# Fitting a Minibinder to an Archaeal Peroxiredoxin

This site on an archaeal thioredoxin-dependent peroxiredoxin posed a mixed chemical problem. Exposed backbone and charged side chains lay beside a greasy pair of leucines, so a binder had to meet polar and nonpolar surfaces at close quarters. All structures and binding effects described here were computed, not measured.

The target sequence: MASLLAPGTVAPDFTARDQDGNPVRLEDLRGRPVVLYFYPADDTPGCTREACAFRDRIEAFRSAGALVFGVSTQDEASHREFRDKYALNFPLLADPTKELSRRYNALGLLGVAKRVTYVIGPEGTIRAAFQKVDPKAHEREALRAVAAIQGGTP

The starting minibinder, 63 residues long: DDDDDDYTMDDLMDAAVYLIQQARKAKAGGGSRDALLEVLRMAEEFDVAFNRAVRRLLREAAQ

The binder began with an acidic tail, followed by helices. On its first helix, Asp14 hydrogen-bonded to the backbone of target Gly46 and Cys47 and, like its neighbor Asp11, formed a salt bridge with target Arg115. Binder Tyr7, Tyr18, Met42 and Glu45 gathered around the target's Leu109 and Leu110. Each trial made a replacement in the working design, the best so far, and was judged against it.

## The acidic tail

The first trial, Asp4Lys, was predicted to be harmless but no help. Binder Asp4 had only grazed target Lys132, and the lysine found no lasting partner, so reversing the charge apparently had little to disturb. Asp4 stayed.

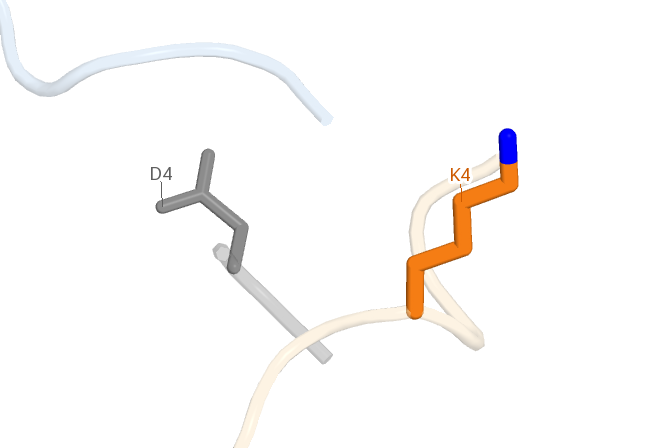
Asp4Lys, with the old binder overlaid on the new pose, the old side chain gray and the new one orange; target residues, blue in these close-ups, were too distant to draw. These views use one predicted model apiece and draw its polar contacts as dashes; only those that persist from model to model count as bonds in the text.

Asp6Leu was expected neither to help nor to hurt. The leucine brushed target Lys132 as lightly as the aspartate had, and the starting sequence remained the working design.

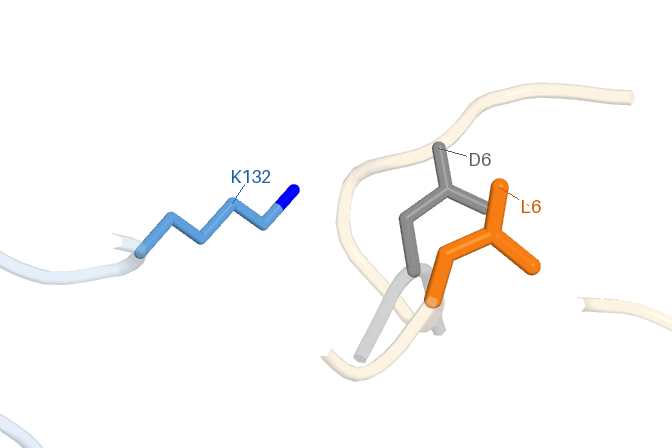
Asp6Leu beside target Lys132.

## The first helix and the leucine patch

Ala15Leu was predicted to improve binding and entered the working design. From the first helix, alanine had scarcely reached target Leu109 and Leu110, whereas leucine rested against Leu110. Binder Glu45 stopped packing against that same residue, but the longer side chain probably more than compensated by shielding nonpolar surface from water.

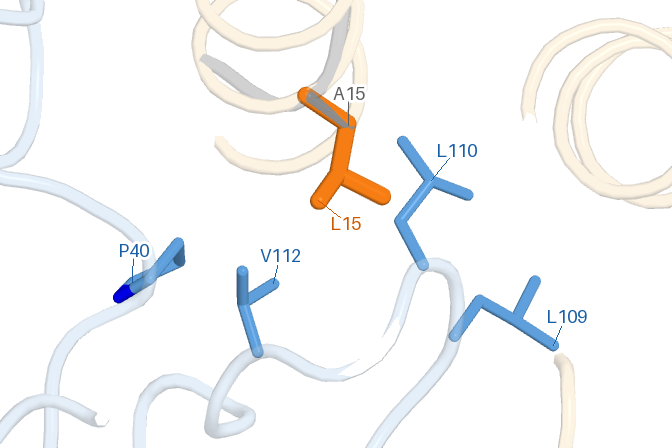
Ala15Leu with target Pro40, Leu109, Leu110 and Val112.

## Near the tip of the tail

The calculation was indifferent to Asp2Ile, which was dropped. Neither side chain held on to the target. Elsewhere, binder Asp5 and Asp6 engaged target Lys132 and Lys114, respectively, while binder Asp14 lost a hydrogen bond to target Thr44.

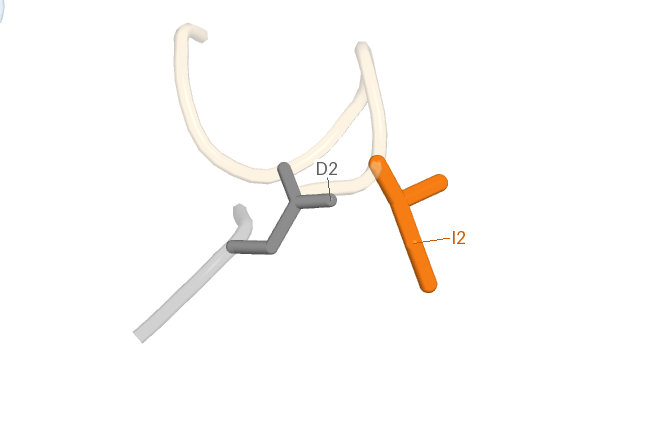
Asp2Ile, with the old binder overlaid on the new pose and no target residue near enough to draw.

## The second helix

Phe46Leu was predicted to leave binding about the same, so Phe46 stayed. Both the aromatic ring and the smaller leucine merely skimmed target Leu110, suggesting a position at the margin of the interface.

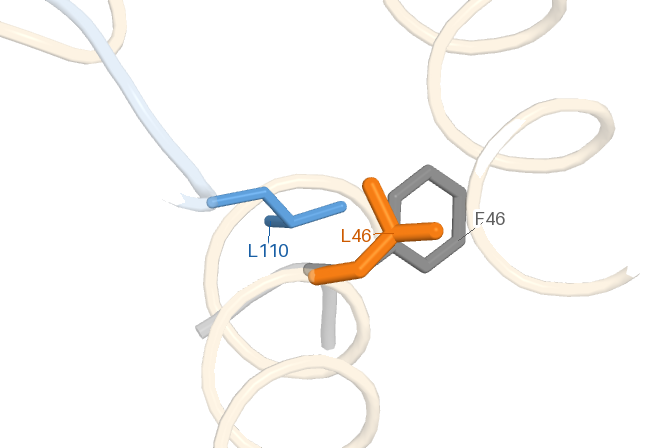
Phe46Leu near target Leu110.

Met42Leu came out neutral in the calculation and was set aside. Branched leucine leaned on target Leu110 just as flexible methionine had, so either seemed able to supply this hydrophobic contact.

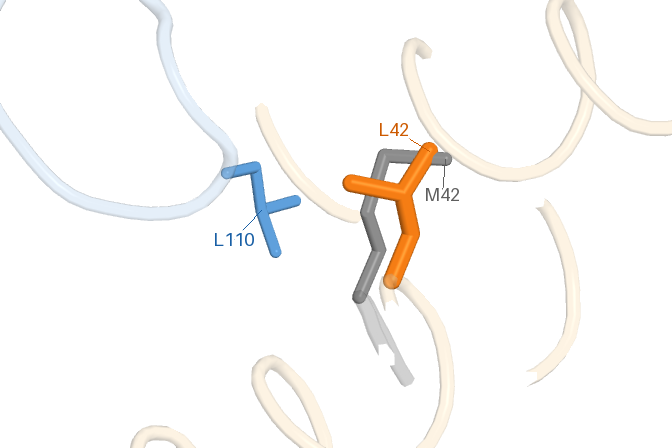
Met42Leu beside target Leu110.

Glu45Thr was predicted to be harmless, without earning a place. Glutamate had hydrogen-bonded to the backbone of target Leu110, while threonine instead nestled against target Leu109 and Leu110. Trading a polar contact for packing may have been an even exchange.

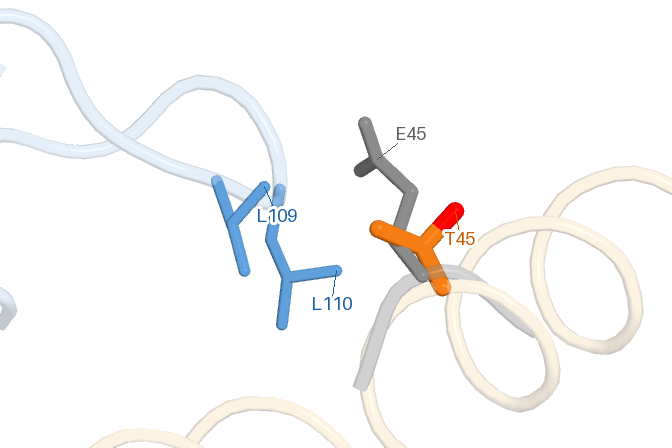
Glu45Thr with target Leu109 and Leu110.

Glu45Asp was neither favored nor disfavored by the calculation. The shorter acid lost the backbone hydrogen bond and hardly reached the target's leucines. With no new packing to offset the loss, this suggested that the bond had contributed little. Glu45 remained.

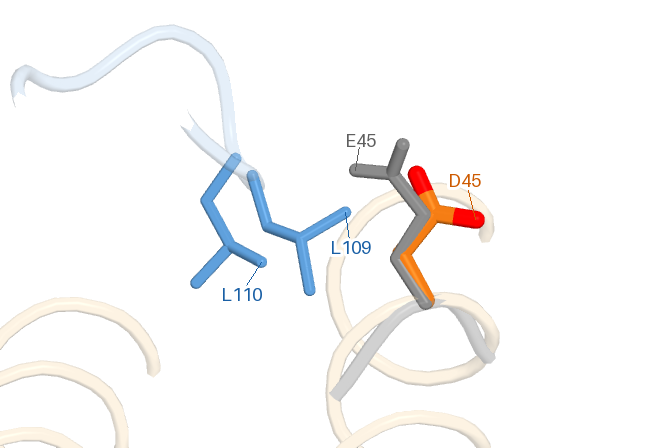
Glu45Asp with target Leu109 and Leu110.

## The leucine patch and surrounding loops

Leu15Val was expected to make little difference, and Leu15 was retained. Valine preserved the contact with target Leu110, implying that a branched side chain only modestly larger than alanine could span the gap.

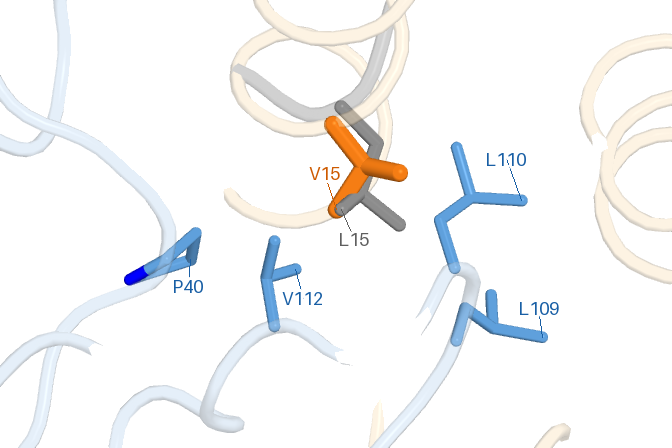
Leu15Val with target Pro40, Leu109, Leu110 and Val112.

For Asp6Glu, the prediction was essentially unchanged binding. Where aspartate had grazed target Lys132, glutamate lay against it and formed a salt bridge with target Lys114. Exposed charge pairs often gain little because water already solvates both partners, which may have applied here. The tail kept Asp6.

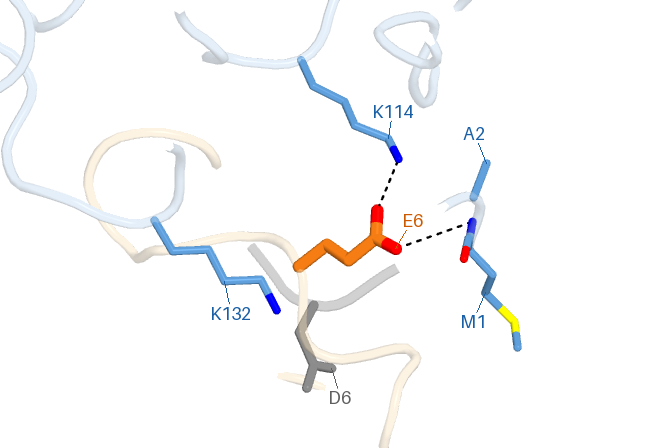
Asp6Glu with target Met1, Ala2, Lys114 and Lys132.

Leu19Val, on the first helix, was predicted to be neither helpful nor harmful and was not adopted. Both residues made only glancing contact with target Leu110, so shortening the side chain probably sacrificed little.

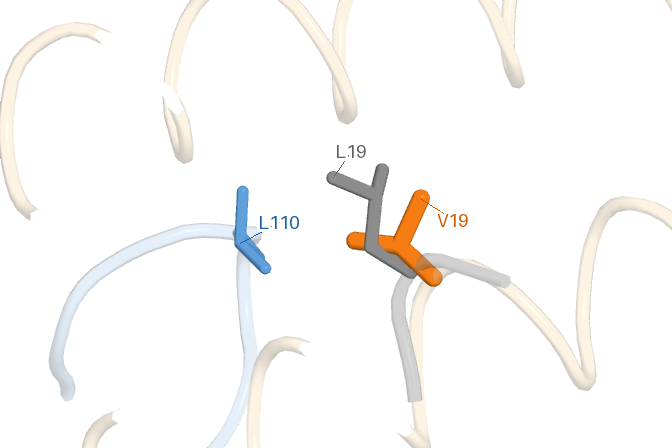
Leu19Val near target Leu110.

Gly31Tyr left predicted binding about where it was, and glycine stayed. This position lay in the loop between the binder's helices, where neither glycine nor the bulky tyrosine made steady contact with the target.

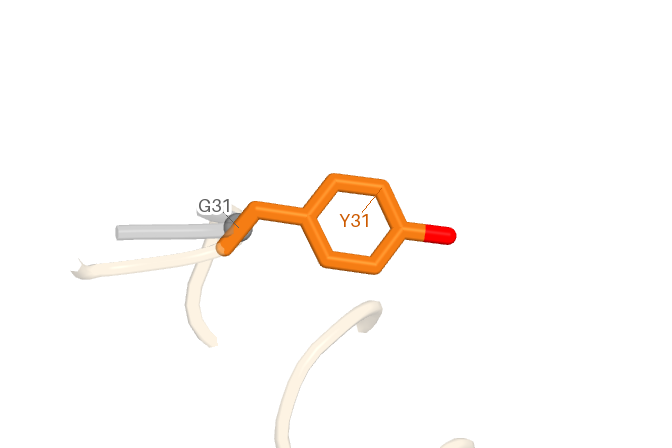
Gly31Tyr, with no target residue near enough to draw.

Leu12Phe was favored by the calculation and joined Leu15 in the working design. Leucine at this first-helix position had made no lasting target contact, and phenylalanine only brushed target Leu109, too little to explain the gain alone. However, binder Leu15 now also pressed against Leu109, and binder Asp5 and Asp6 formed salt bridges with target Lys132 and Lys114. The ring may have helped seat its neighbors, though similar contacts had appeared in neutral trials, leaving the cause uncertain.

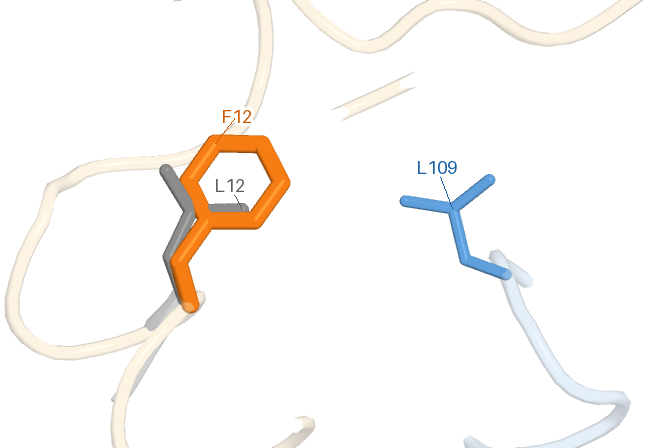
Leu12Phe near target Leu109.

## The amino terminus

Asp1Ser was expected to have no real effect and was discarded. Aspartate had lacked a stable partner, and serine just reached target Met1. The salt bridge from binder Asp5 to target Lys132 disappeared at no evident cost.

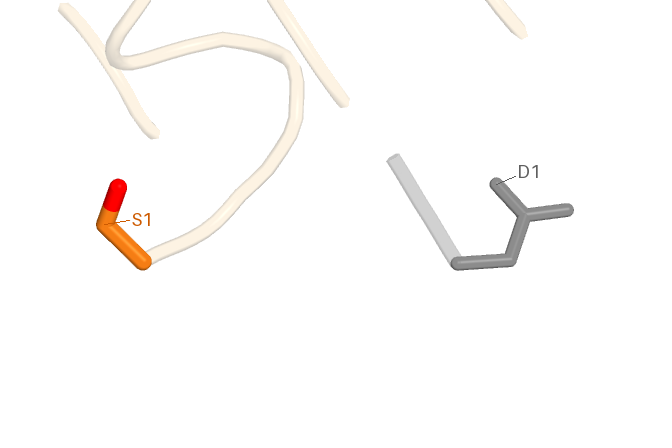
Asp1Ser, with the old binder overlaid on the new pose and no target residue near enough to draw.

Asp3Asn was predicted to be harmless but offered no advantage, so Asp3 stayed. Acid and amide alike skimmed target Met1. Binder Asp5 again lost its salt bridge, another sign that this pairing mattered little.

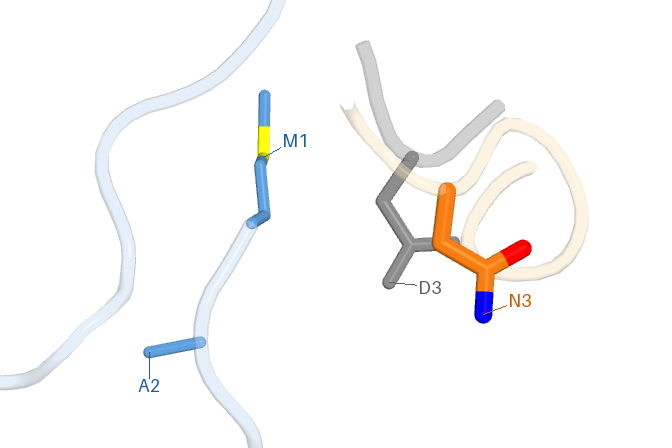
Asp3Asn with target Met1 and Ala2.

## Facing the target's cysteine

Asp14Tyr was predicted to impair binding severely and was rejected. Aspartate had fitted against target Thr44, Gly46 and Cys47, hydrogen-bonding to the backbone of the latter two and pairing with target Arg115. Tyrosine gave up those polar interactions and lay against target Ala41 and Thr44, and the binder shifted its pose. Backbone NH groups at the start of a helix make a natural home for a small carboxylate, and a large neutral ring probably could not use this one.

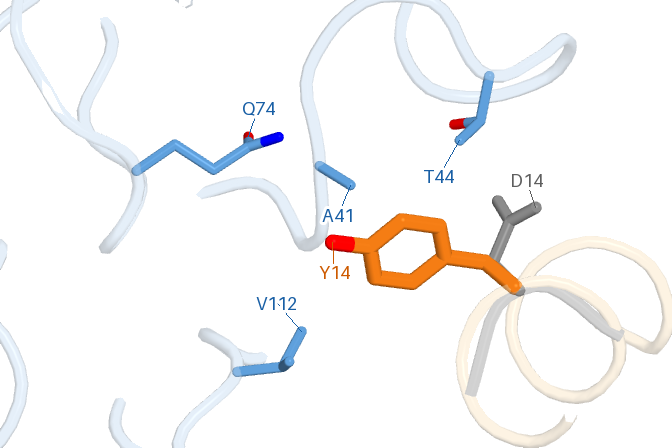
Asp14Tyr with target Ala41, Thr44, Gln74 and Val112, the old binder overlaid on the new pose.

The calculation strongly disfavored Asp14Gly. Glycine kept only a faint touch on target Thr44, with neither the backbone hydrogen bonds nor the salt bridge. It may also have loosened the helix, but since both a bulky and a tiny residue fared poorly, the missing carboxylate was the likeliest shared cause. Asp14 remained.

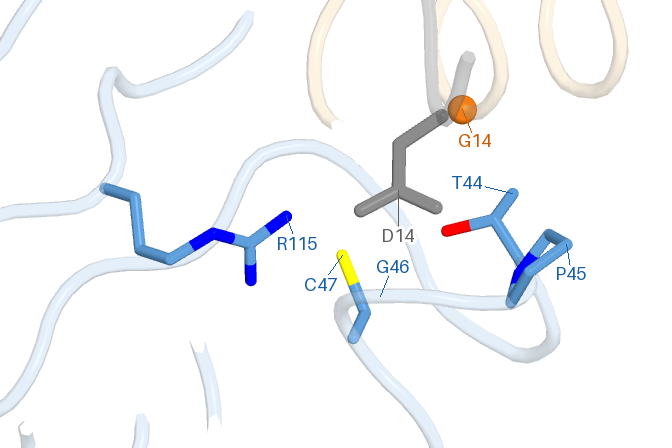
Asp14Gly with target Thr44, Pro45, Gly46, Cys47 and Arg115.

## The tail and the middle of the first helix

Asp2Ile, now tried with Phe12 present, was again predicted to be neutral and was left out. Unlike the unengaged aspartate, isoleucine settled against target Met1, but a contact between two presumably mobile chain ends seemed to be worth little.

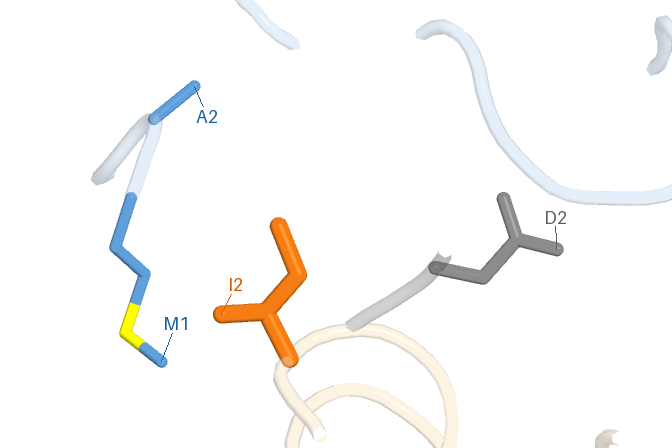
Asp2Ile with target Met1 and Ala2, the old binder overlaid on the new pose.

Tyr18Arg was expected to hurt binding greatly, and Tyr18 was kept. Tyrosine had covered target Ala41, Leu110 and Val112; arginine retained Ala41 and Val112 but exchanged Leu110 for target Gln74. Binder Val17 also left target Pro45, while binder Gln21 swapped its hydrogen bond to the backbone of target Asp43 for bonds to the target's Asp42 backbone and Gln74. The new polar contacts apparently could not make up for putting a charge where a ring had covered nonpolar surface.

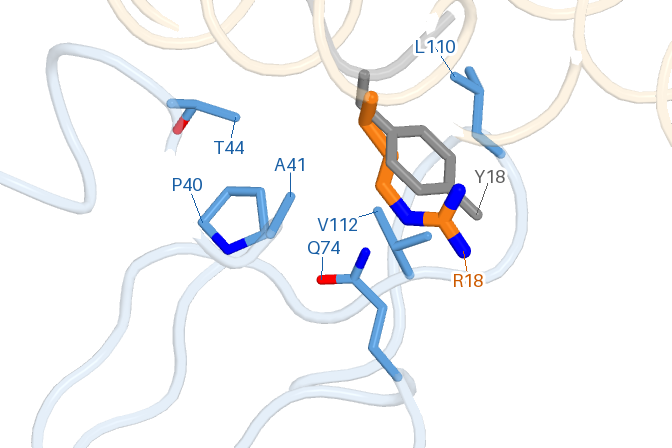
Tyr18Arg with target Pro40, Ala41, Thr44, Gln74, Leu110 and Val112.

## The whole interface

The best design was Leu12Phe+Ala15Leu, predicted to bind far better than the starting minibinder, with a confidently modelled interface.

Its sequence: DDDDDDYTMDDFMDLAVYLIQQARKAKAGGGSRDALLEVLRMAEEFDVAFNRAVRRLLREAAQ

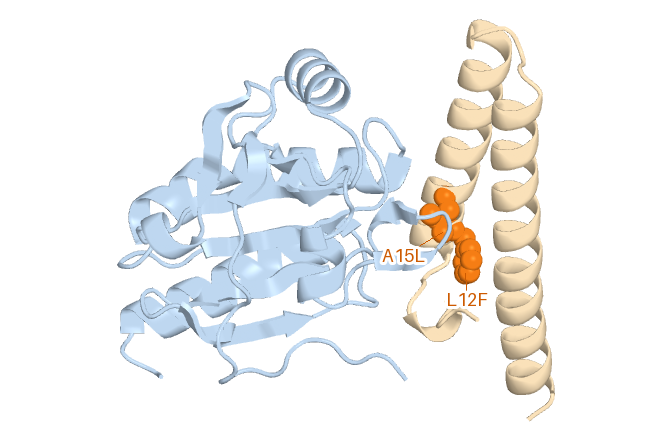
The final complex, with the target pale blue, the binder pale orange and the side chains from Leu12Phe+Ala15Leu as orange spheres.

The predictions favored a small acidic anchor beside a hydrophobic face. Binder position 14 called for aspartate, meeting the target's Gly46 and Cys47 backbone and Arg115, and position 18 for tyrosine over target Ala41, Leu110 and Val112. Leucine or valine suited binder position 15, and phenylalanine was preferred at 12 for less obvious reasons. Binder Tyr7 against target Leu109, and the salt bridges from binder Asp10 and Asp11 to target Arg49 and Arg115, also belonged to the interface but were never varied.

The tail, the connecting loop and the second helix tolerated the replacements tried without rewarding them, even when new contacts appeared. What the predictions argued against was removing the binder's carboxylate at position 14 or exchanging its ring at position 18 for a long, positively charged side chain.